Refining a nanobody against nitrogen regulatory protein P-II

The target is nitrogen regulatory protein P-II, one of a family of small signalling proteins that regulate nitrogen metabolism. The site is a mostly helical surface with an adjoining loop, where charged and polar side chains lie among small hydrophobic patches.

Target sequence: MKKIEAIIRPERYEVVEKALEENGFTAMTISEVQGRGAQKGITLQYRGGVMKVNLIPKIKIEIFSRDEDVEKIVGIIKNSAMTGKVGDGRIFVLPVEGEYWVRNHEGN

Starting nanobody sequence: EVQLVESGGGVVQPGGSLRLSCAASGFKNGNTLYYWYRQAAGIERELIASIFGINNPQYVDSVKGRFTISRDNSENTMYLQMNSLRAEDTGLYYCAAEEFKLLGSTTDDNPLYWGQGTLVTVSS

Predicted starting complex, target first:
Amino acid sequence: MKKIEAIIRPERYEVVEKALEENGFTAMTISEVQGRGAQKGITLQYRGGVMKVNLIPKIKIEIFSRDEDVEKIVGIIKNSAMTGKVGDGRIFVLPVEGEYWVRNHEGN
Amino acid sequence: EVQLVESGGGVVQPGGSLRLSCAASGFKNGNTLYYWYRQAAGIERELIASIFGINNPQYVDSVKGRFTISRDNSENTMYLQMNSLRAEDTGLYYCAAEEFKLLGSTTDDNPLYWGQGTLVTVSS
């Protein structure tokens, strides 16, 4: 089992989610996050001055998958989230050492 | 050795249609991301469409609704159906491919393979 962690542009989330569901990958966790990349964020012009914003909004998608599905899921996310510009995000694949159900099993 | 060979380019009138083909060989696994790029004279290559698998097509806004990327059932050939062609669609069209390799690599450099290009001319 692997954990797939994708950090993507917020505006690409709906396209990514739809593509995953159409391919049978419906189980996922989504969170709104803020990132600071090597490229120092952006500069905003505000009343009375200029402000640097060092954090950029992103969407994090977390998917736990079988090893045989990982490359397909990564390919769908990459293709659906890509704009070709700096800041498209990253996809990480991590091993899962263990999984436990919160619900107990008595009474199958 | 990976090889990509484009075909189907030609001269058409505005409003016409063309279908480009990209024959692919030498890929070692089925997890390949395919692209169409185009290059007008004096301009850098631009991505116009991409596909992963058979049901994950993506397009840039300038071609949405006019162009369709697809693959055949064998997944050996990728297509670009171009409808409602305009003069600004004139250029050299390239297919490209990226093969995923998650296991056995500590780097994330997936090489992008290129075809030689096929010329599309839209003339009034």

All structures here are computed, and every binding outcome is a prediction drawn from a modeled interface, not a measurement. Residues are numbered sequentially along each chain, not by an antibody scheme.

The starting nanobody uses all of its binding loops. In CDR1, N31 hydrogen-bonds to target E71, L33 rests against target K78 and N79, and Y35 joins framework L47 on target M82. In CDR2, F52 lies along the target helix, while S50, N56 and Q58 gather around target N79. In CDR3, E98 forms a salt bridge with target K78, and F100 and L102 add nonpolar contacts. Each round makes its replacements in the running best, which is at first this design.

1. With L102K in CDR3, predicted affinity is higher, and the variant becomes the running best. The leucine lies against target V70 and E71, whereas the lysine keeps no lasting contact. Its neighbor in the binder, L103, now meets target V70 and V93, although binder F100 loses target K78. The gain seems indirect: a residue that favors water at 102 may let the next leucine take over the hydrophobic patch.

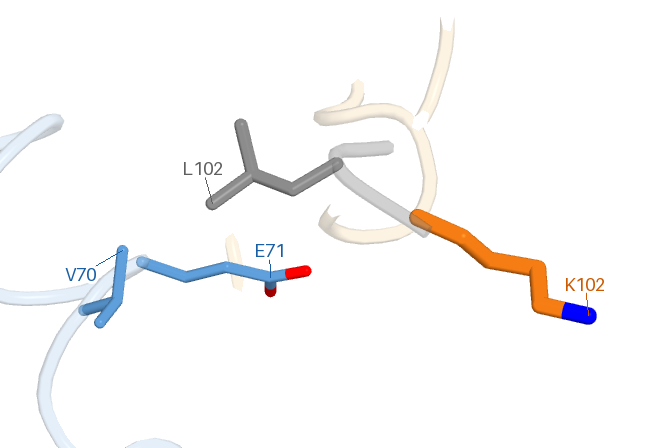
L102K near target V70 and E71, with the old side chain gray, the new one orange and target residues blue. Only one of the repeated predictions is pictured each time, with dashes for its possible hydrogen bonds; the text follows the consensus of the predictions, so the two can differ.

2. I51Q in CDR2 is predicted to bind far more weakly and is discarded. The isoleucine only grazes target N79, yet the variant has no reliable bound arrangement. Direct contacts do not explain this; the isoleucine may support the shape of CDR2 from within.

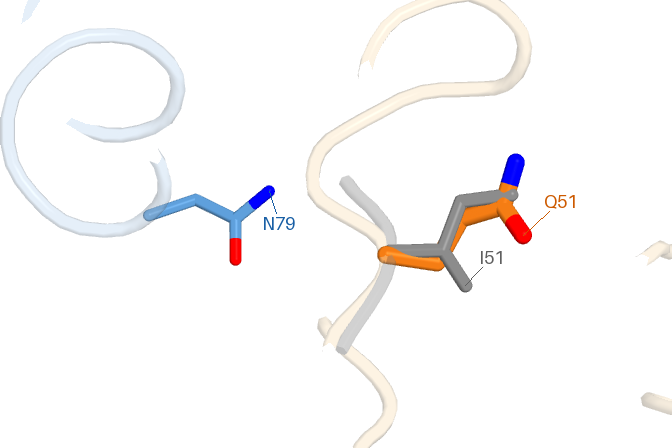
I51Q near target N79, with the variant laid onto the earlier design's pose.

3. F52V, also in CDR2, gives a much lower predicted affinity and is not kept. The phenylalanine ring spreads across target K72, G75, I76 and N79, and with valine the model cannot place the nanobody with confidence. A glycine leaves a hollow on a helix surface, which a broad ring can probably cover and a short side chain cannot.

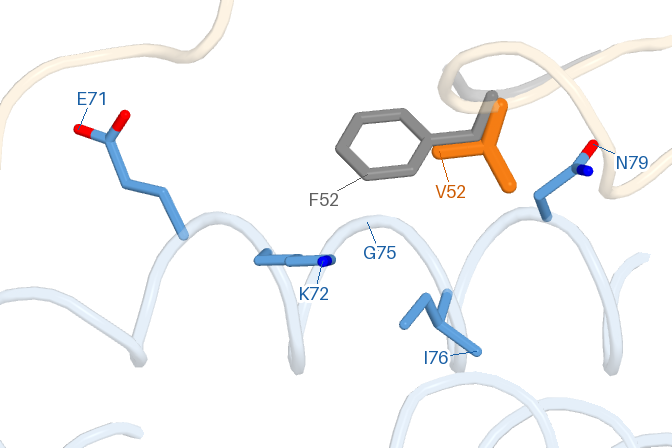
F52V laid onto the earlier pose, beside target K72, G75, I76 and N79.

4. The CDR3 variant L103W is expected to be a weaker binder, so leucine stays. Tryptophan retains the contacts with target V70 and V93 and also reaches target E71. The contacts alone do not account for the loss, though the bulky ring may fit this patch less comfortably.

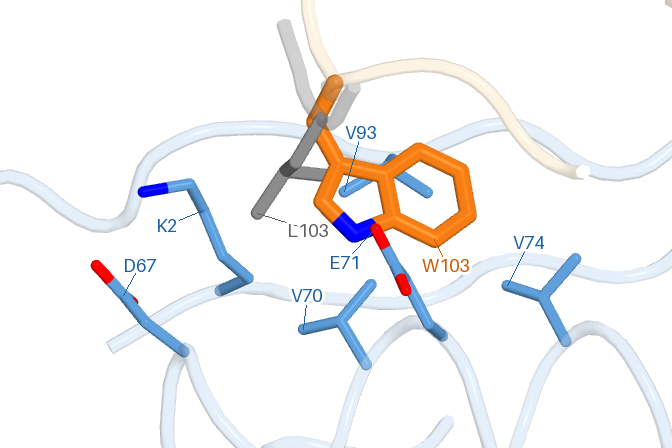
L103W among target residues including V70, E71 and V93.

5. For N56T in CDR2, predicted affinity is far lower, and the running best is unchanged. The asparagine hydrogen-bonds to target N79 and S80, with a further backbone hydrogen bond to N79. The threonine variant yields no dependable complex. Threonine is polar too, but it is shorter and branched, and presumably cannot reproduce the amide's bonding geometry.

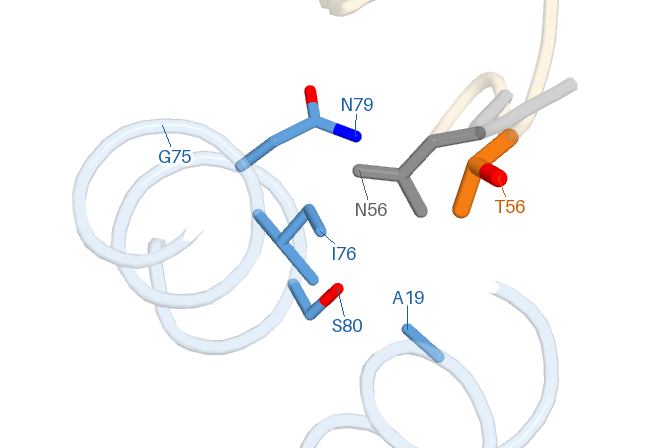
N56T with target I76, N79 and S80.

6. L33N in CDR1 is expected to make a much weaker binder and is set aside. Leucine presses against target K78 and N79, while the asparagine variant cannot be positioned reliably. Even a charged residue such as lysine has a long hydrocarbon stem, and leucine's reach and nonpolar surface probably suit it better than a small amide does.

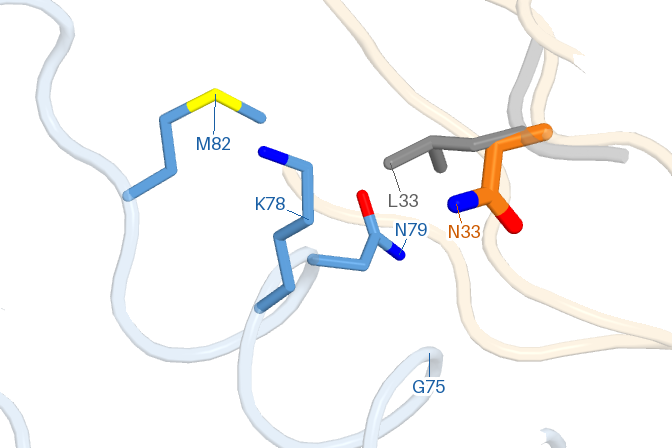
L33N laid onto the earlier pose, near target G75, K78, N79 and M82.

7. Q58N in CDR2 is predicted to bind more tightly and joins L102K in the running best. Going into this round, the glutamine simply rests against target N79 and S80. Asparagine stays against N79 and hydrogen-bonds to target R12 and to the target backbone at N79 and M82. Shortening the side chain by one carbon appears to put the same amide group where it can both donate and accept hydrogen bonds.

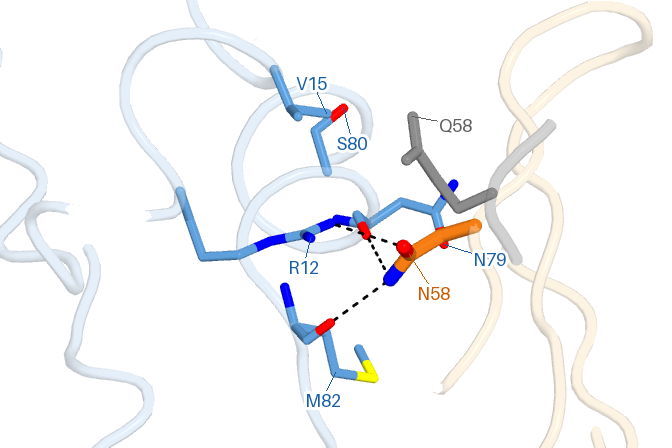
Q58N with target R12, N79, S80 and M82.

8. With I51K+N58W, both in CDR2, predicted affinity is much lower, and neither replacement is kept. No trustworthy bound model emerges. Tryptophan removes the amide that bonds to target R12 and the nearby backbone, while lysine puts a charge at a position that hardly meets the target and may support the loop. Either could be responsible.

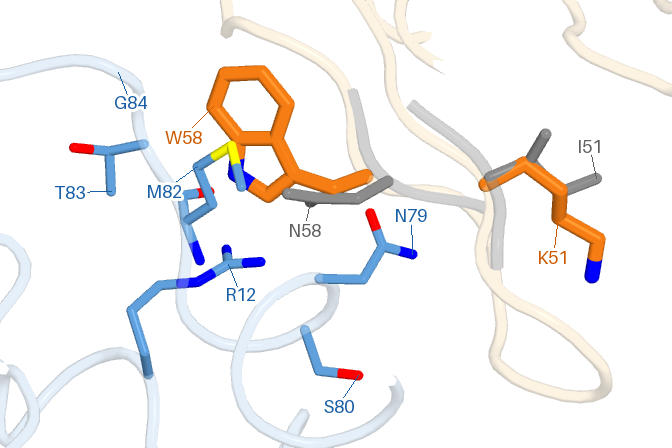
I51K+N58W laid onto the earlier pose, near target R12, N79, S80 and M82.

9. N31V+E98D, in CDR1 and CDR3, is predicted to bind far more weakly and is dropped. Valine gives up the hydrogen bond and close contact with target E71, whereas aspartate preserves the salt bridge to target K78. Elsewhere, binder N56 trades hydrogen bonds to target N79 and S80 for one to target N23. This disturbance of CDR2 may matter more than the local changes, but it cannot be assigned to either replacement.

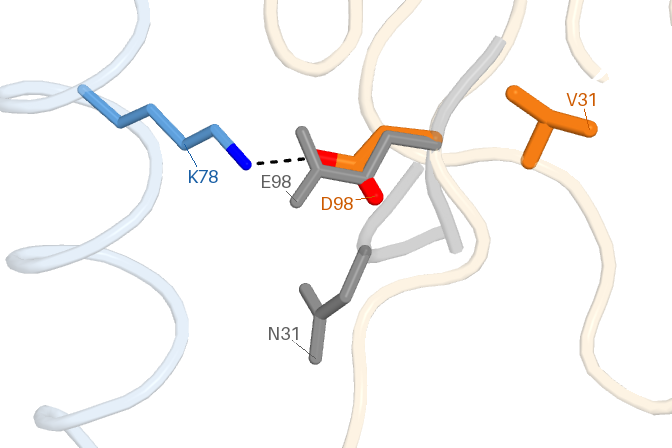
N31V+E98D with target K78, the old binder laid onto the new pose.

10. N58V in CDR2 is expected to be a far weaker binder, so asparagine remains. Valine still touches target N79 but cannot hydrogen-bond through its side chain to target R12 or the backbone of N79 and M82. Since the two residues are similar in size, the result suggests that polar bonding is what this position contributes.

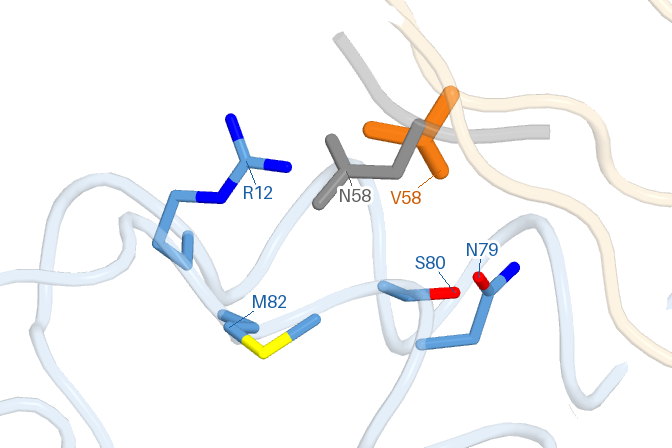
N58V beside target R12, N79, S80 and M82.

11. For G53L+E98Y, in CDR2 and CDR3, predicted affinity is higher, and both replacements enter the running best. Where glycine makes no stable contact, leucine reaches target K72 and I76. Tyrosine lies against target K78 in place of the salt bridge. Binder N29 gains a hydrogen bond to target E71, while binder N58 and L103 lose their packing against target N79 and K2, respectively. Wider coverage of the helix plausibly outweighs these losses, though the share due to each replacement is unknown.

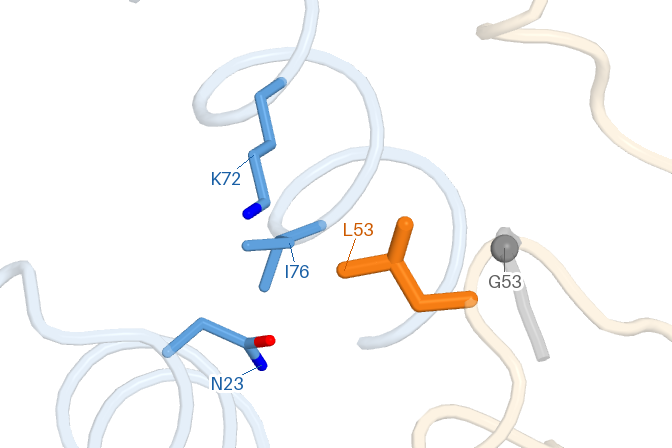
G53L with target N23, K72 and I76.

12. I51Q+F52S in CDR2 has a far lower predicted affinity and is rejected. The ring that covers target K72, G75, I76 and N79 is gone, and the model finds no convincing placement. This agrees with rounds 2 and 3, where a replacement at either position alone is enough for a large predicted loss.

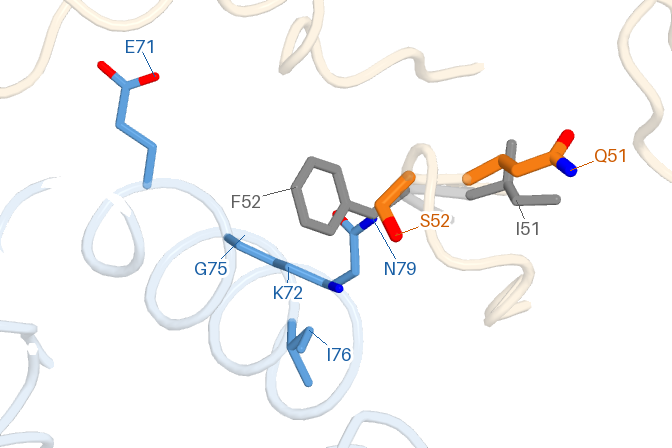
I51Q+F52S near target K72, G75, I76 and N79.

13. F52S+F100Y, in CDR2 and CDR3, is predicted to bind much more weakly and is not carried forward. In the running best, F100 lies on target E71, V74 and G75, next to the stretch covered by binder F52. The variant's bound position is uncertain. Round 3 makes the loss of F52 the likelier cause, but the added hydroxyl at 100 is not tested alone.

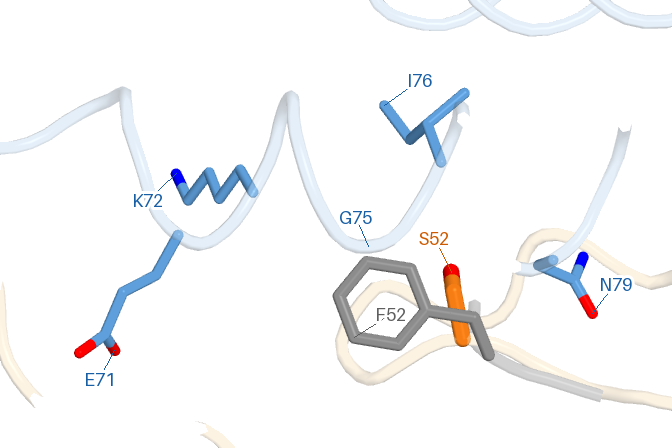
F52S beside target E71, K72, G75, I76 and N79.

14. With Y35N in CDR1, the nanobody is expected to be a much weaker binder, and tyrosine is retained. Its ring leans on target M82, whereas asparagine holds no consistent contact. The nanobody also shifts on the target, and binder N29 loses its hydrogen bond to target E71. Aromatic rings pair well with methionine, and this pairing may help fix the binder's orientation.

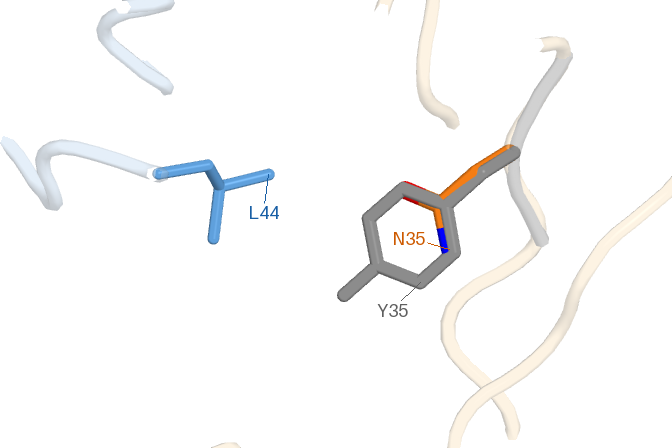
Y35N with target L44, the old binder laid onto the new pose.

15. N58R in CDR2 lowers predicted affinity and is not adopted. Arginine keeps the hydrogen bond to the backbone of target M82 but loses those to target R12 and the N79 backbone. The bond from binder N29 to target E71 also disappears. A positive charge now sits close to target R12, so repulsion probably adds to the cost.

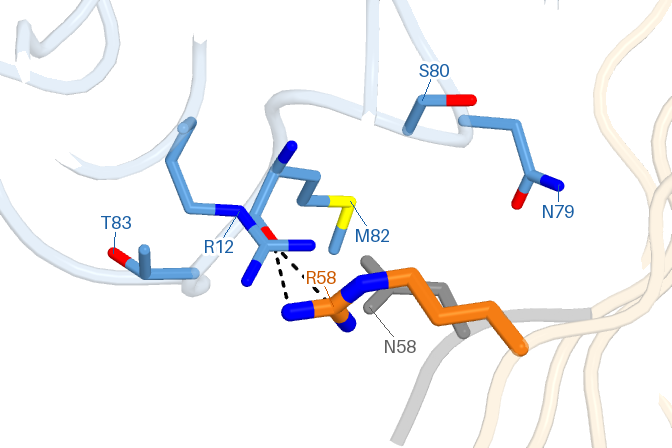
N58R with target R12, N79, S80 and M82.

16. N31E+F100I, in CDR1 and CDR3, leaves predicted affinity about the same, and the running best stands. Glutamate no longer engages target E71, and binder N29 loses its bond there too. Isoleucine touches target E71 but not V74 or G75. These lost contacts may contribute little, although the paired replacements could conceal offsetting effects.

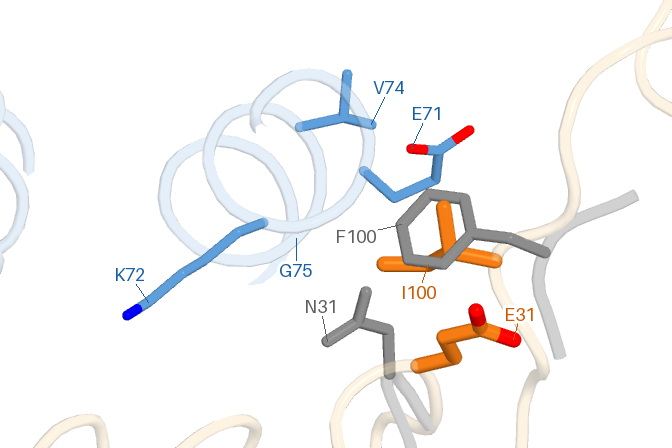
N31E+F100I near target E71, K72, V74 and G75.

17. P111I in CDR3 is predicted to bind about as tightly as the running best and is not taken up. Neither residue has a persistent contact with the target, and the loop apparently tolerates losing the proline's rigidity.

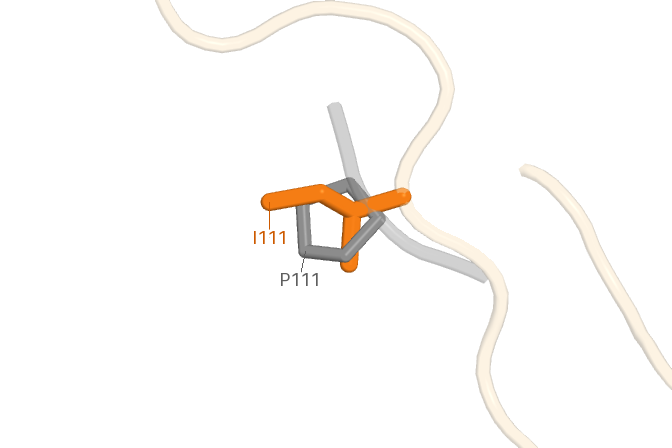
P111I, with no target residue close enough to be drawn.

18. For N55D+N58R in CDR2, predicted affinity is far lower, and the pair is discarded. Arginine again lies near target R12, now resting on target V15, N79 and S80 without the asparagine's hydrogen bonds. Binder residue 55 only brushes target E22 and N23 in either form. The loss exceeds that of N58R alone, which suggests an added cost from aspartate, perhaps through its negative charge near E22.

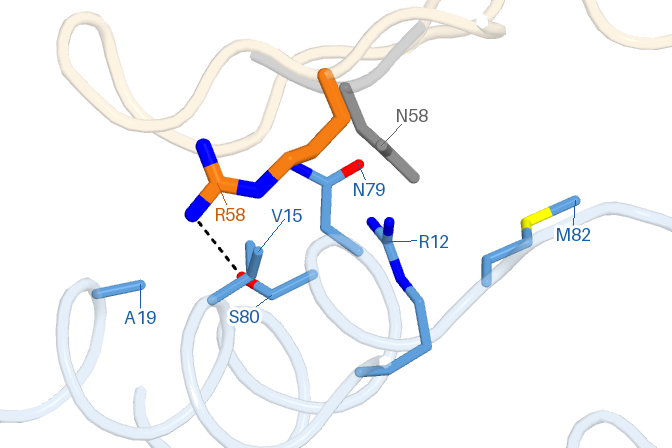
N58R among target R12, V15, N79 and S80.

19. L33Q in CDR1 is predicted to bind more weakly, so leucine is kept. Firm contact with target K78 and N79 gives way to a light touch on these residues and G75. Binder L47 gains target G84, but binder N29 loses its bond to target E71 and binder F100 leaves G75. Together with round 6, this points to a preference for a nonpolar side chain, with the longer amide the less costly substitute.

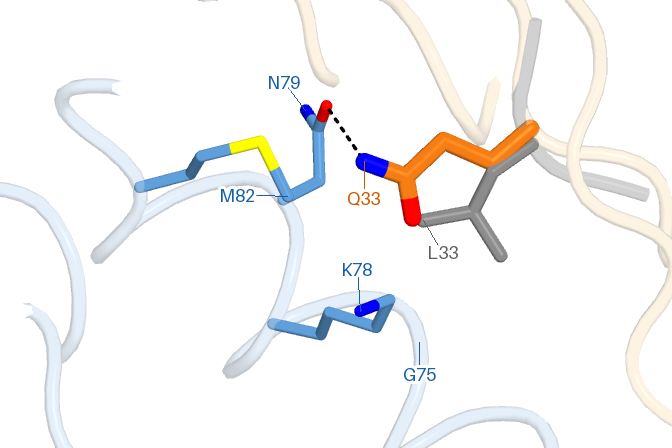
L33Q with target G75, K78, N79 and M82.

The best design overall is the one from round 11, carrying G53L+Q58N+E98Y+L102K. Its predicted affinity is far higher than that of the starting nanobody, and its interface is modeled with confidence.

Final nanobody sequence: EVQLVESGGGVVQPGGSLRLSCAASGFKNGNTLYYWYRQAAGIERELIASIFLINNPNYVDSVKGRFTISRDNSENTMYLQMNSLRAEDTGLYYCAAYEFKKLGSTTDDNPLYWGQGTLVTVSS

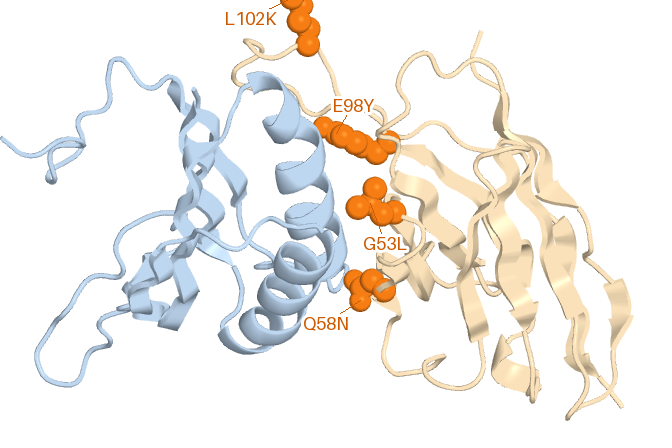
The whole final complex, with the target pale blue, the binder pale orange and the side chains that differ from the start as orange spheres.

Against this target, the predictions favor nonpolar and aromatic side chains laid along the helix from V70 to N79 and onto the loop beyond it. Single replacements give the clearest support to an aromatic ring at binder position 52 over target G75 and I76, leucine at 33 against target K78 and N79, and tyrosine at 35 on target M82. Binder L53 and Y98 are favored as a pair, so a salt bridge to target K78 appears dispensable. In CDR3, lysine is preferred to leucine at 102, with the leucine at 103 covering target V70.

Around target R12, N79, S80 and the M82 backbone, the predictions favor short, neutral amides, namely asparagine at binder positions 56 and 58. They disfavor threonine at 56, and a longer, nonpolar or positively charged side chain at 58. They also weigh against shrinking binder F52 or Y35, making L33 polar, enlarging L103 to tryptophan, or putting a polar residue at 51, even though that position scarcely reaches the target. Binder position 111, and 31 and 100 when changed together, appear more tolerant.